# Mutating a minibinder against an Actinoplanes flavin reductase

A lone phenylalanine, set on a helix among alanines and leucines, marks the binding site studied here on flavin reductase from Actinoplanes. The target sequence may represent just one domain of the protein. All structures and binding effects described below were calculated, and none was measured.

Target sequence: MLQPRTEHRYVRPSWNCLRCGDPWPCARARADLVEQFDPADIPLTAYLSAALFEALNDHVVRSLPVPSDLHDRILGWVRDHQP

Starting binder, 91 residues: NLEMLKILALMVKDLLEVVGKNPGGDEELEDFIVRLHIKMIERITSVKEAKIMYKILSEIGEEVKDKPREAKIVKRLMKAAKEVEKRLAAN

Predicted structure:
């Protein structure tokens, strides 16, 4: 799977943006992702699904509560970029 | 964990939506995402949760029963949930 080109990468296990510290994907990361991928196409969903899977795993392994908005944050926001 | 099951259900719905929008889609990436979902299902540790996951997937399957590609994906995930249930019940 190709890695998106952006300086606003997530840091594990916090899943905050390396560059700005906001929860990932931050506003800049989201802008970079939709610039590089068609949000209606499979590759972006594949990348973000893999990230969400790893974020879930990191929360479980560290005995952290799974935030109720984690899906919306990592993957669900893509719907807002659809016609 | 009930929250994890809810997130898995939402991820399945997102996958089916993007598959439906891409009829000539990338089967390799599609298979990759399906395998990710199967790995999450395989982390279920109780028979009760496996049964809940199967029921959720069955309901999603009914919603997409007229869509062959989407139905096939849900069927693969339901099979995985049933296999997890059987494995846990045998222990």
């Amino acid at each position: 799977m190709l890695q998106p080109r952006t300086e606003h990468r997530y840091v594990r296990p916090s899943w905050n943006c390396l560059r700005c510290g906001d929860p990932w994907p931050c506003a800049r990361a989201r802008a970079d992702l939709v610039e590089q991928f068609d949000p209606a196409d499979i590759p972006l969903t594949a990348y973000l699904s893999a990230a969400l899977f790893e974020a879930l795993n990191d929360h479980v392994v560290r005995s952290l509560p799974v935030p109720s908005d984690l899906h919306d944050r990592i993957l669900g926001w893509v719907r807002d970029h659809q016609p | 964990n009930l929250e994890m099951l809810k997130i898995l259900a939402l991820m399945v719905k997102d996958l089916l939506e993007v598959v439906g929008k891409n009829p000539g889609g990338d089967e390799e990436l599609e298979d990759f995402i399906v395998r990710l979902h199967i790995k999450m299902i395989e982390r279920i540790t109780s028979v009760k949760e496996a049964k809940i996951m199967y029921k959720i997937l069955s309901e999603i399957g009914e919603e997409v029963k007229d869509k062959p590609r989407e139905a096939k994906i849900v069927k693969r995930l339901m099979k995985a949930a049933k296999e997890v249930e059987k494995r846990l019940a045998a222990n």

The binder initially met the target with its first two helices and the loop between them. Helix 1 ran from the target's Val66 past His71 and Arg79 to Ile42, and helix 2 lay along the target helix carrying that phenylalanine, Phe53. Each mutant was made from the baseline, the best design up to that point, and compared with it. All mutations were in the binder.

## 1. K39F

Lys39, in binder helix 2, lay against the target's Phe53. With phenylalanine in its place, predicted affinity was essentially unchanged, and the baseline stood. The new ring touched only Phe53, so it may have offered little beyond the packing already supplied by lysine's hydrocarbon stem.

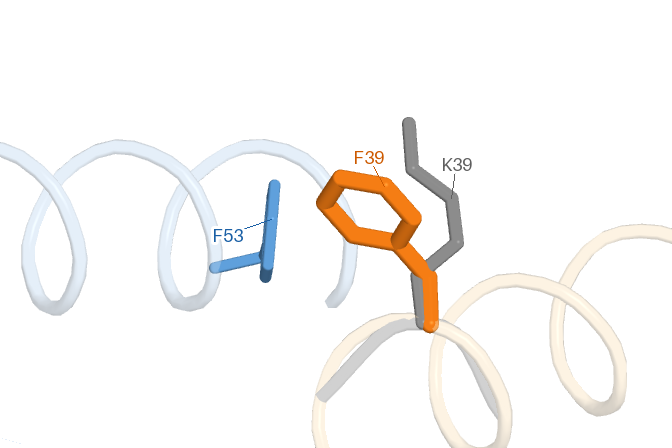
K39F beside target Phe53, with the old side chain in gray, the new one in orange and the target in blue. In every panel, a dashed line is a polar contact in that particular model; some don't hold up in repeat predictions, and the text doesn't count them.

## 2. K13E + F32W

Lys13 in helix 1 had no stable contact with the target, while Phe32 in helix 2 rested on target Met1 and Ala50. The pair was predicted to boost binding and became the baseline. Trp32 packed on target Ala46, and Glu13 stayed off the interface. A broad indole may cover a small alanine well, but the charge reversal could also have contributed.

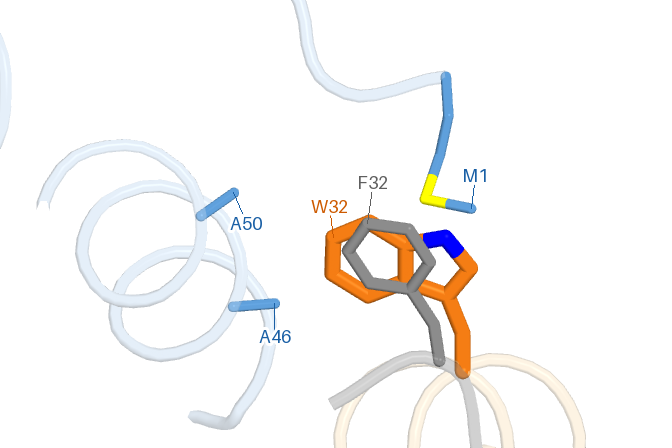
F32W with target Met1, Ala46 and Ala50.

## 3. L29F + R69L

Leu29 in helix 2 touched target Ile42 and Pro43; Arg69, in helix 4, had no lasting target contact. Predicted affinity fell sharply, and both mutations were dropped. Phe29 kept the leucine's partners and added target Met1, so the contacts do not explain the loss. The ring may have fitted poorly, or Leu69 may have disturbed the binder itself.

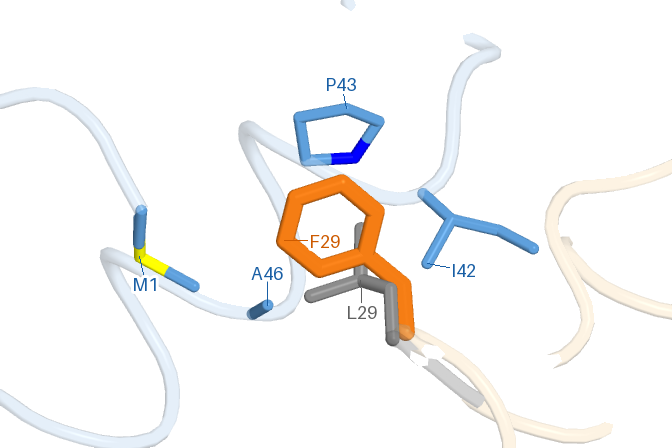
L29F with target Met1, Ile42, Pro43 and Ala46.

## 4. N22L + L29W

The binder's loop residue Asn22 hydrogen-bonded to the backbone of target Ala40, and Leu29 sat on target Ile42 and Pro43. The predicted effect was strongly negative, leaving the baseline as it was. Leu22, whose side chain cannot hydrogen-bond, lost steady contact. Trp29 touched Pro43 and Ala46 but not Ile42, and binder Val18 left target Asp41. Either mutation could have loosened this end of the interface.

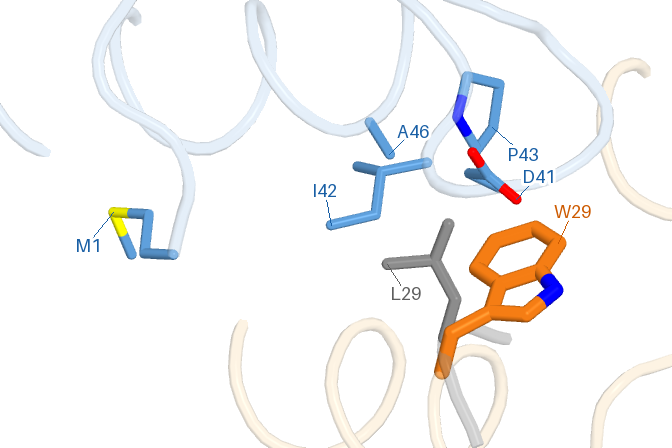
L29W with target Met1, Asp41, Ile42, Pro43 and Ala46.

## 5. I7L + V19T

In helix 1, Ile7 nestled against target Leu52, Leu56 and His71, whereas Val19 made no regular target contact. This mutant was predicted to diminish binding greatly and was discarded. Leu7 no longer reached Leu56, and binder Glu3 lost target Val66. The patch may need isoleucine's branching, although the polar Thr19 could instead have upset the binder's own packing.

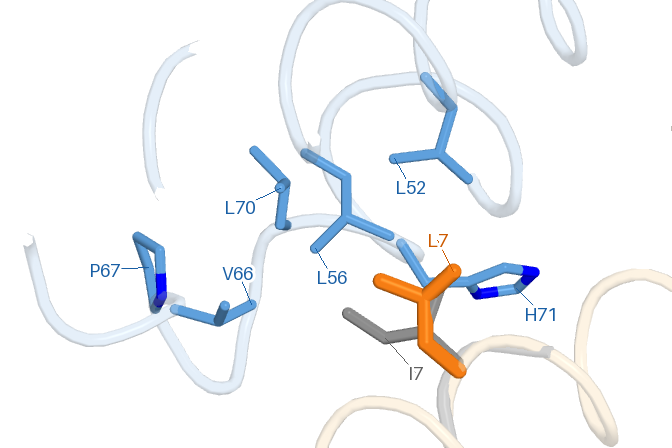
I7L with target Leu52, Leu56, Val66 and His71 among the surrounding residues.

## 6. E3D + L10I

Near the start of helix 1, Glu3 lay on target Val66 and Ser68; further along, Leu10 touched target His71. Predicted affinity fell, and neither mutation was kept. Asp3, one carbon shorter, lost both partners, while Ile10 retained His71. Binder Ile7 came away from target Leu52 and His71 as binder Met4 gained target Leu56, suggesting that one or both mutations shifted the helix.

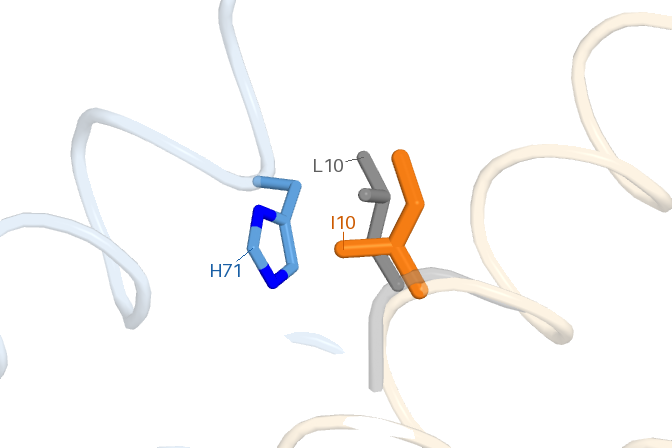
L10I beside target His71.

## 7. V18K + L36F

Val18 in helix 1 packed against target Asp41, Ile42 and Thr45, and Leu36 in helix 2 against target Ser49, Ala50 and Phe53. The predicted effect was heavily negative, so the baseline remained. The binder could not be placed reliably, which left the new contacts unknown. Enlarging both interface residues, and charging one, may have been more than the site could accommodate.

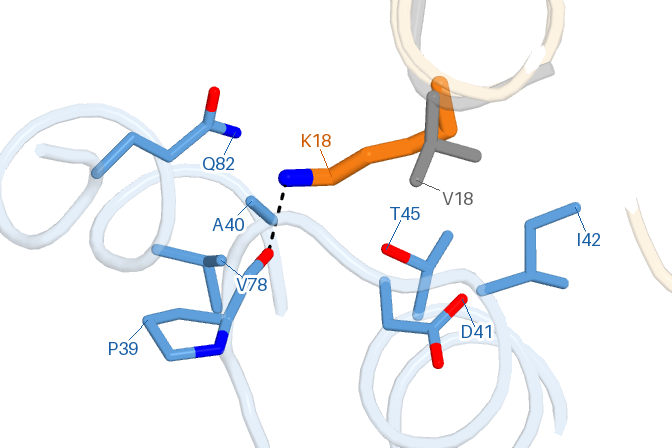
V18K with nearby target residues including Ala40, Asp41, Ile42 and Thr45.

## 8. L15M

Leu15 belonged to helix 1 but had no persistent contact with the target. Methionine here raised predicted affinity and was carried forward. Met15 did not engage the target either, but binder Met4 now packed on target Leu56. The benefit was probably indirect, perhaps because the flexible side chain let the helix settle differently.

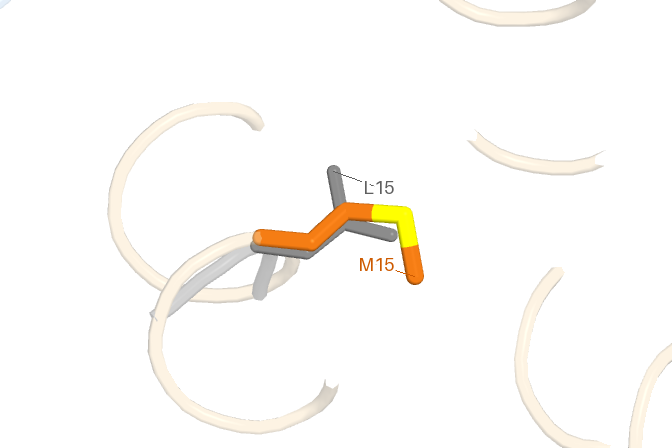
L15M, with no target residue near enough to be drawn.

## 9. V18A

Binder Val18 touched target Asp41, Ile42 and Thr45. Trimming it to alanine was predicted to diminish binding, and valine stayed. Ala18 reached only Thr45, and the distant contact between binder Met4 and target Leu56 disappeared. Valine's two methyl groups probably filled space that alanine left open.

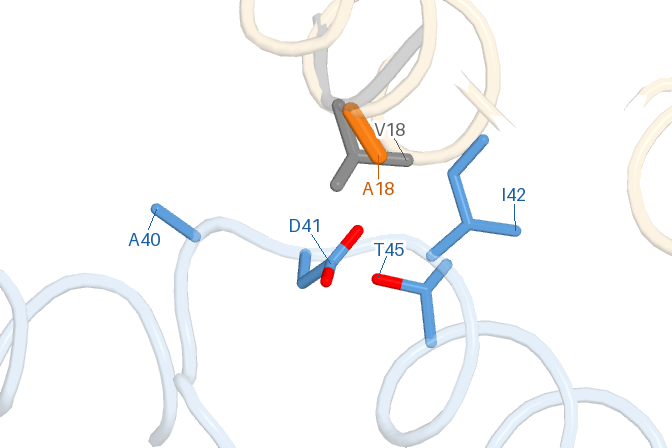
V18A with target Ala40, Asp41, Ile42 and Thr45.

## 10. K39F

Binder Lys39 still rested on target Phe53 when this mutation was repeated, now on a baseline containing Glu13, Met15 and Trp32. This time the predicted effect was negative, and lysine was retained. Phe39 again touched only Phe53, so the contacts leave the difference unexplained. In neither background did pairing the rings bring a predicted gain.

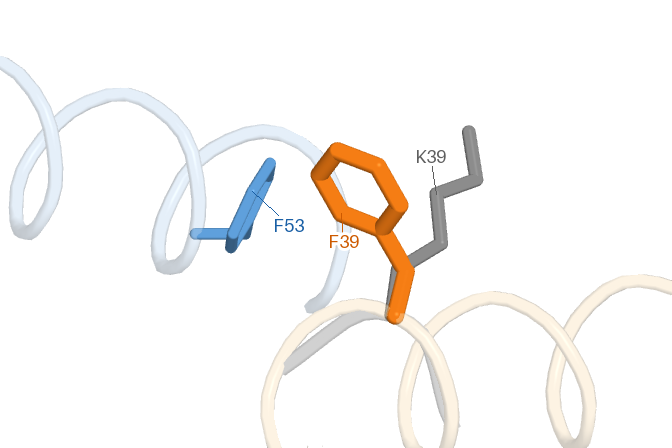
K39F next to target Phe53.

## 11. L29V

In this baseline, binder Leu29 spanned target Ile42, Pro43 and Ala46. Predicted affinity dropped steeply with valine, which was not adopted. Val29 held on to Ile42 alone, presumably lacking the reach for the others. Since the mutants with aromatic rings here also fared badly, albeit with second mutations, the position seemed to suit leucine's particular size and shape.

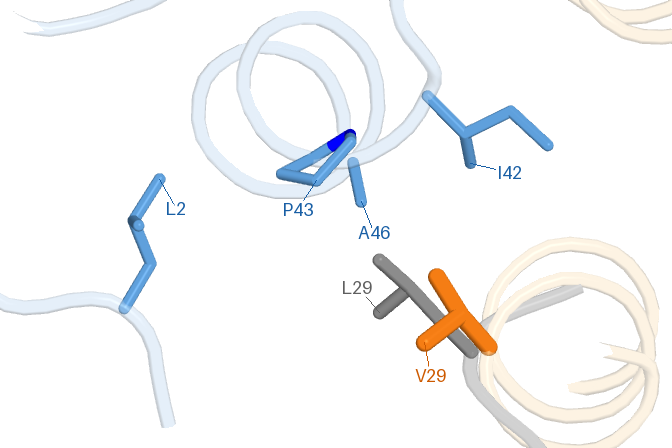
L29V with target Leu2, Ile42, Pro43 and Ala46.

## 12. H37Y

His37 in helix 2 only grazed target Ser49. Tyrosine was predicted to diminish binding and was set aside. Tyr37 did pack on Ser49 and hydrogen-bond to it, and binder Glu30 gained target Ile42. However, binder Val18 and Ile33 both lost target Thr45, and binder Asn22 lost Ile42. The larger ring may have won its hydrogen bond by displacing more useful packing.

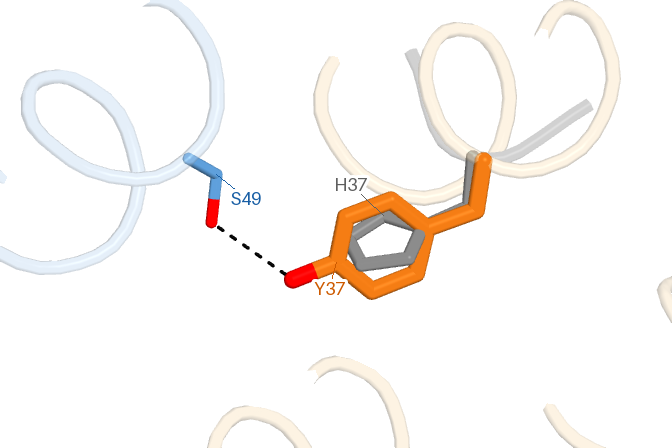
H37Y beside target Ser49.

## 13. M11D

Met11, midway along helix 1, lay on target Ser49 and Leu52. The predicted effect of aspartate was strongly negative, and the baseline kept methionine. Asp11 hydrogen-bonded to Ser49 and touched Leu52 and Phe53, and binder Leu8 and His37 also reached Phe53. These additions probably could not repay the cost of stripping water from a carboxylate in such nonpolar surroundings.

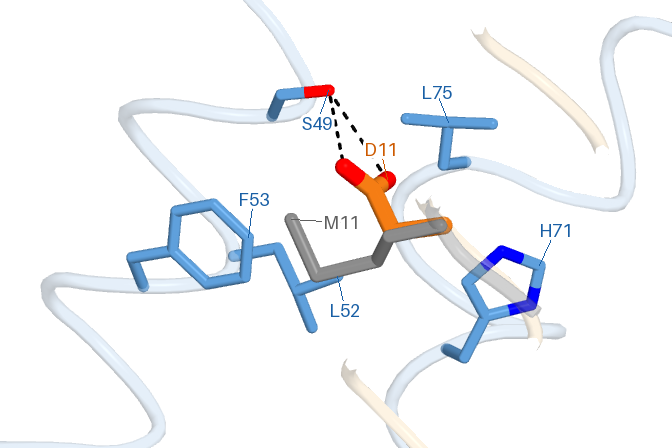
M11D with target Ser49, Leu52, Phe53, His71 and Leu75.

## 14. L10I + M40P

Binder Leu10 contacted target His71, and Met40 in helix 2 contacted target Phe53. Predicted affinity fell a long way, and the pair was abandoned. Both new residues kept those partners, but packing shifted elsewhere. Binder Glu3, Ile7 and Asn22 lost target Val66, His71 and Ile42 respectively, while binder Ile33 gained Ile42 and Leu36 gained Ala46. Proline lacks the amide hydrogen a helix needs and may have distorted helix 2, though Ile10 could share the blame.

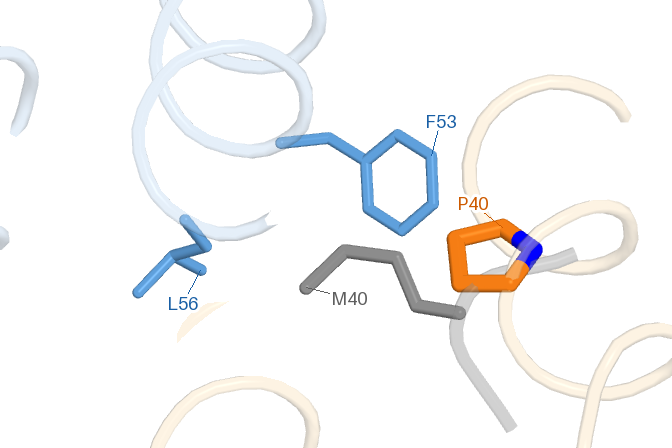
M40P with target Phe53 and Leu56.

## 15. E17R + V18G

Glu17 in helix 1 formed a salt bridge with target Arg79, and its neighbor Val18 packed on target Asp41, Ile42 and Thr45. Together the mutations were predicted to diminish binding severely, and neither was retained. Arg17 put a positive charge close to Arg79, while Gly18 merely brushed target Ala40 and Ile42. Repulsion, lost packing and glycine's tendency to weaken helices were all plausible causes.

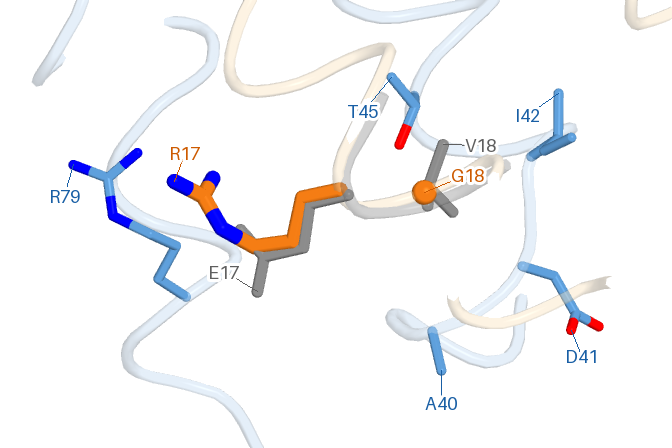
V18G and E17R with target Ala40, Asp41, Ile42, Thr45 and Arg79.

## 16. E17Q + N22R

Binder Glu17 paired with target Arg79, while binder Asn22 bonded to the target's Ala40 backbone and touched Ile42. Predicted affinity held roughly level, so the baseline did not change. Gln17 replaced the salt bridge with a hydrogen bond to Arg79, and Arg22 traded the asparagine's contacts for packing and a salt bridge with target Asp41. Each swap may have been harmless, or a gain may have offset a loss.

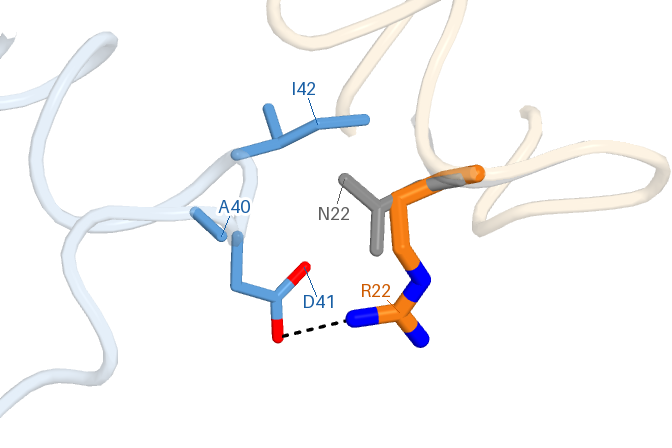
N22R with target Ala40, Asp41 and Ile42.

## 17. L29V + L36F

On helix 2, Leu29 covered target Ile42, Pro43 and Ala46, and Leu36 covered target Ser49, Ala50 and Phe53. A large fall in predicted affinity kept both leucines in the baseline. Val29 lost Ala46, while Phe36 preserved the leucine's contacts. Target Ile42 gained binder Ile33 but lost Asn22, and binder Arg43 lost its hydrogen bond to target Asn57. L29V alone had caused a large predicted loss, so the role of Phe36 remained unclear.

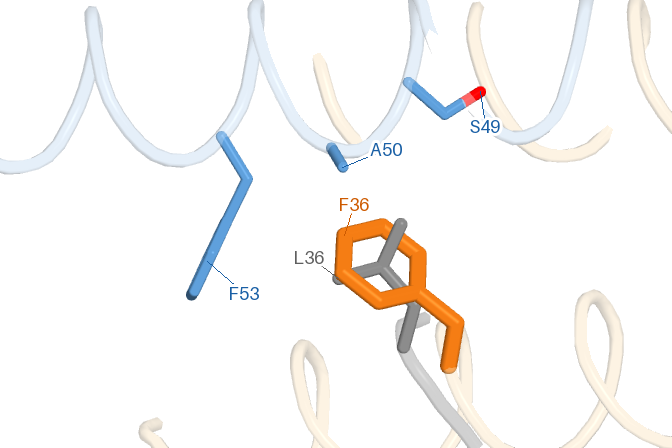
L36F with target Ser49, Ala50 and Phe53.

## 18. E3M + G24D

Binder Glu3 by now touched only target Val66, and Gly24 in the binder's loop had no stable target contact. The predicted effect was positive, and this mutant became the baseline. Met3 packed on both Val66 and Ser68, while Asp24 stayed clear of the target. A long, uncharged side chain plausibly suited the valine better, but Asp24 may also have helped by shaping the loop.

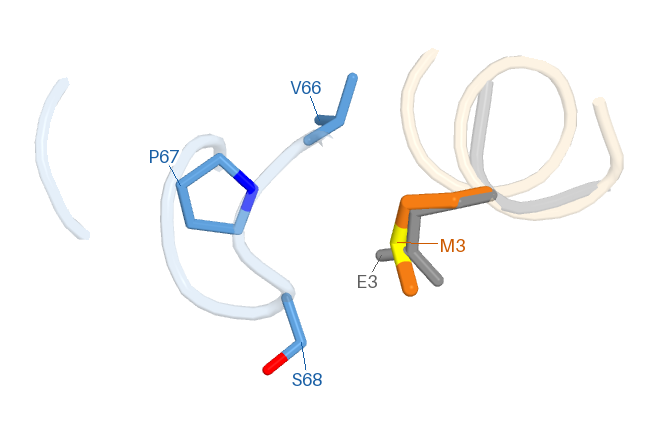
E3M with target Val66, Pro67 and Ser68.

## The best design and what the target wants

The best design carried E3M + K13E + L15M + G24D + F32W. It was predicted to bind far better than the starting design, with a confidently modelled interface.

Final binder: NLMMLKILALMVEDMLEVVGKNPDGDEELEDWIVRLHIKMIERITSVKEAKIMYKILSEIGEEVKDKPREAKIVKRLMKAAKEVEKRLAAN

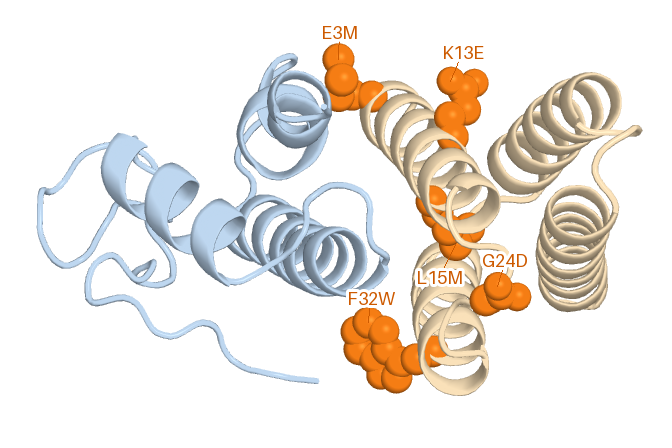
The whole final complex, with the target in pale blue, the binder in pale orange and side chains that differ from the start as orange spheres.

The predictions favored closely fitted nonpolar side chains on both binder helices. On helix 1, these were Ile7 and Met11 around target Leu52, Leu10 on target His71, and Val18 against target Ile42 and Thr45. On helix 2, they were Leu29 on target Ile42 and Pro43, Ile33 on Thr45 and Ala46, and Leu36 and Met40 on Phe53. Mutations on their own supported positions 11, 18 and 29 most directly. A long, uncharged residue at binder position 3 and tryptophan at 32 were also favored, though each arrived with a second mutation. Met15 appeared to help from outside the interface.

Polar contacts completed the model. Binder Asp14 bonded to target His71 and Arg79, Lys21 to Gln82, and Arg43 to Asn57, though none of these was mutated. Binder positions 17 and 22 tolerated a joint swap to polar residues that still complemented the target.

The predictions argued against a carboxylate at binder position 11, smaller residues at 18 or 29, and tyrosine at 37 or phenylalanine at 39. Less directly, they disfavored aromatic rings at 29, proline within helix 2 and positive charge at 17 facing target Arg79. Overall, they favored preserving the nonpolar fit over adding a hydrogen bond at its expense.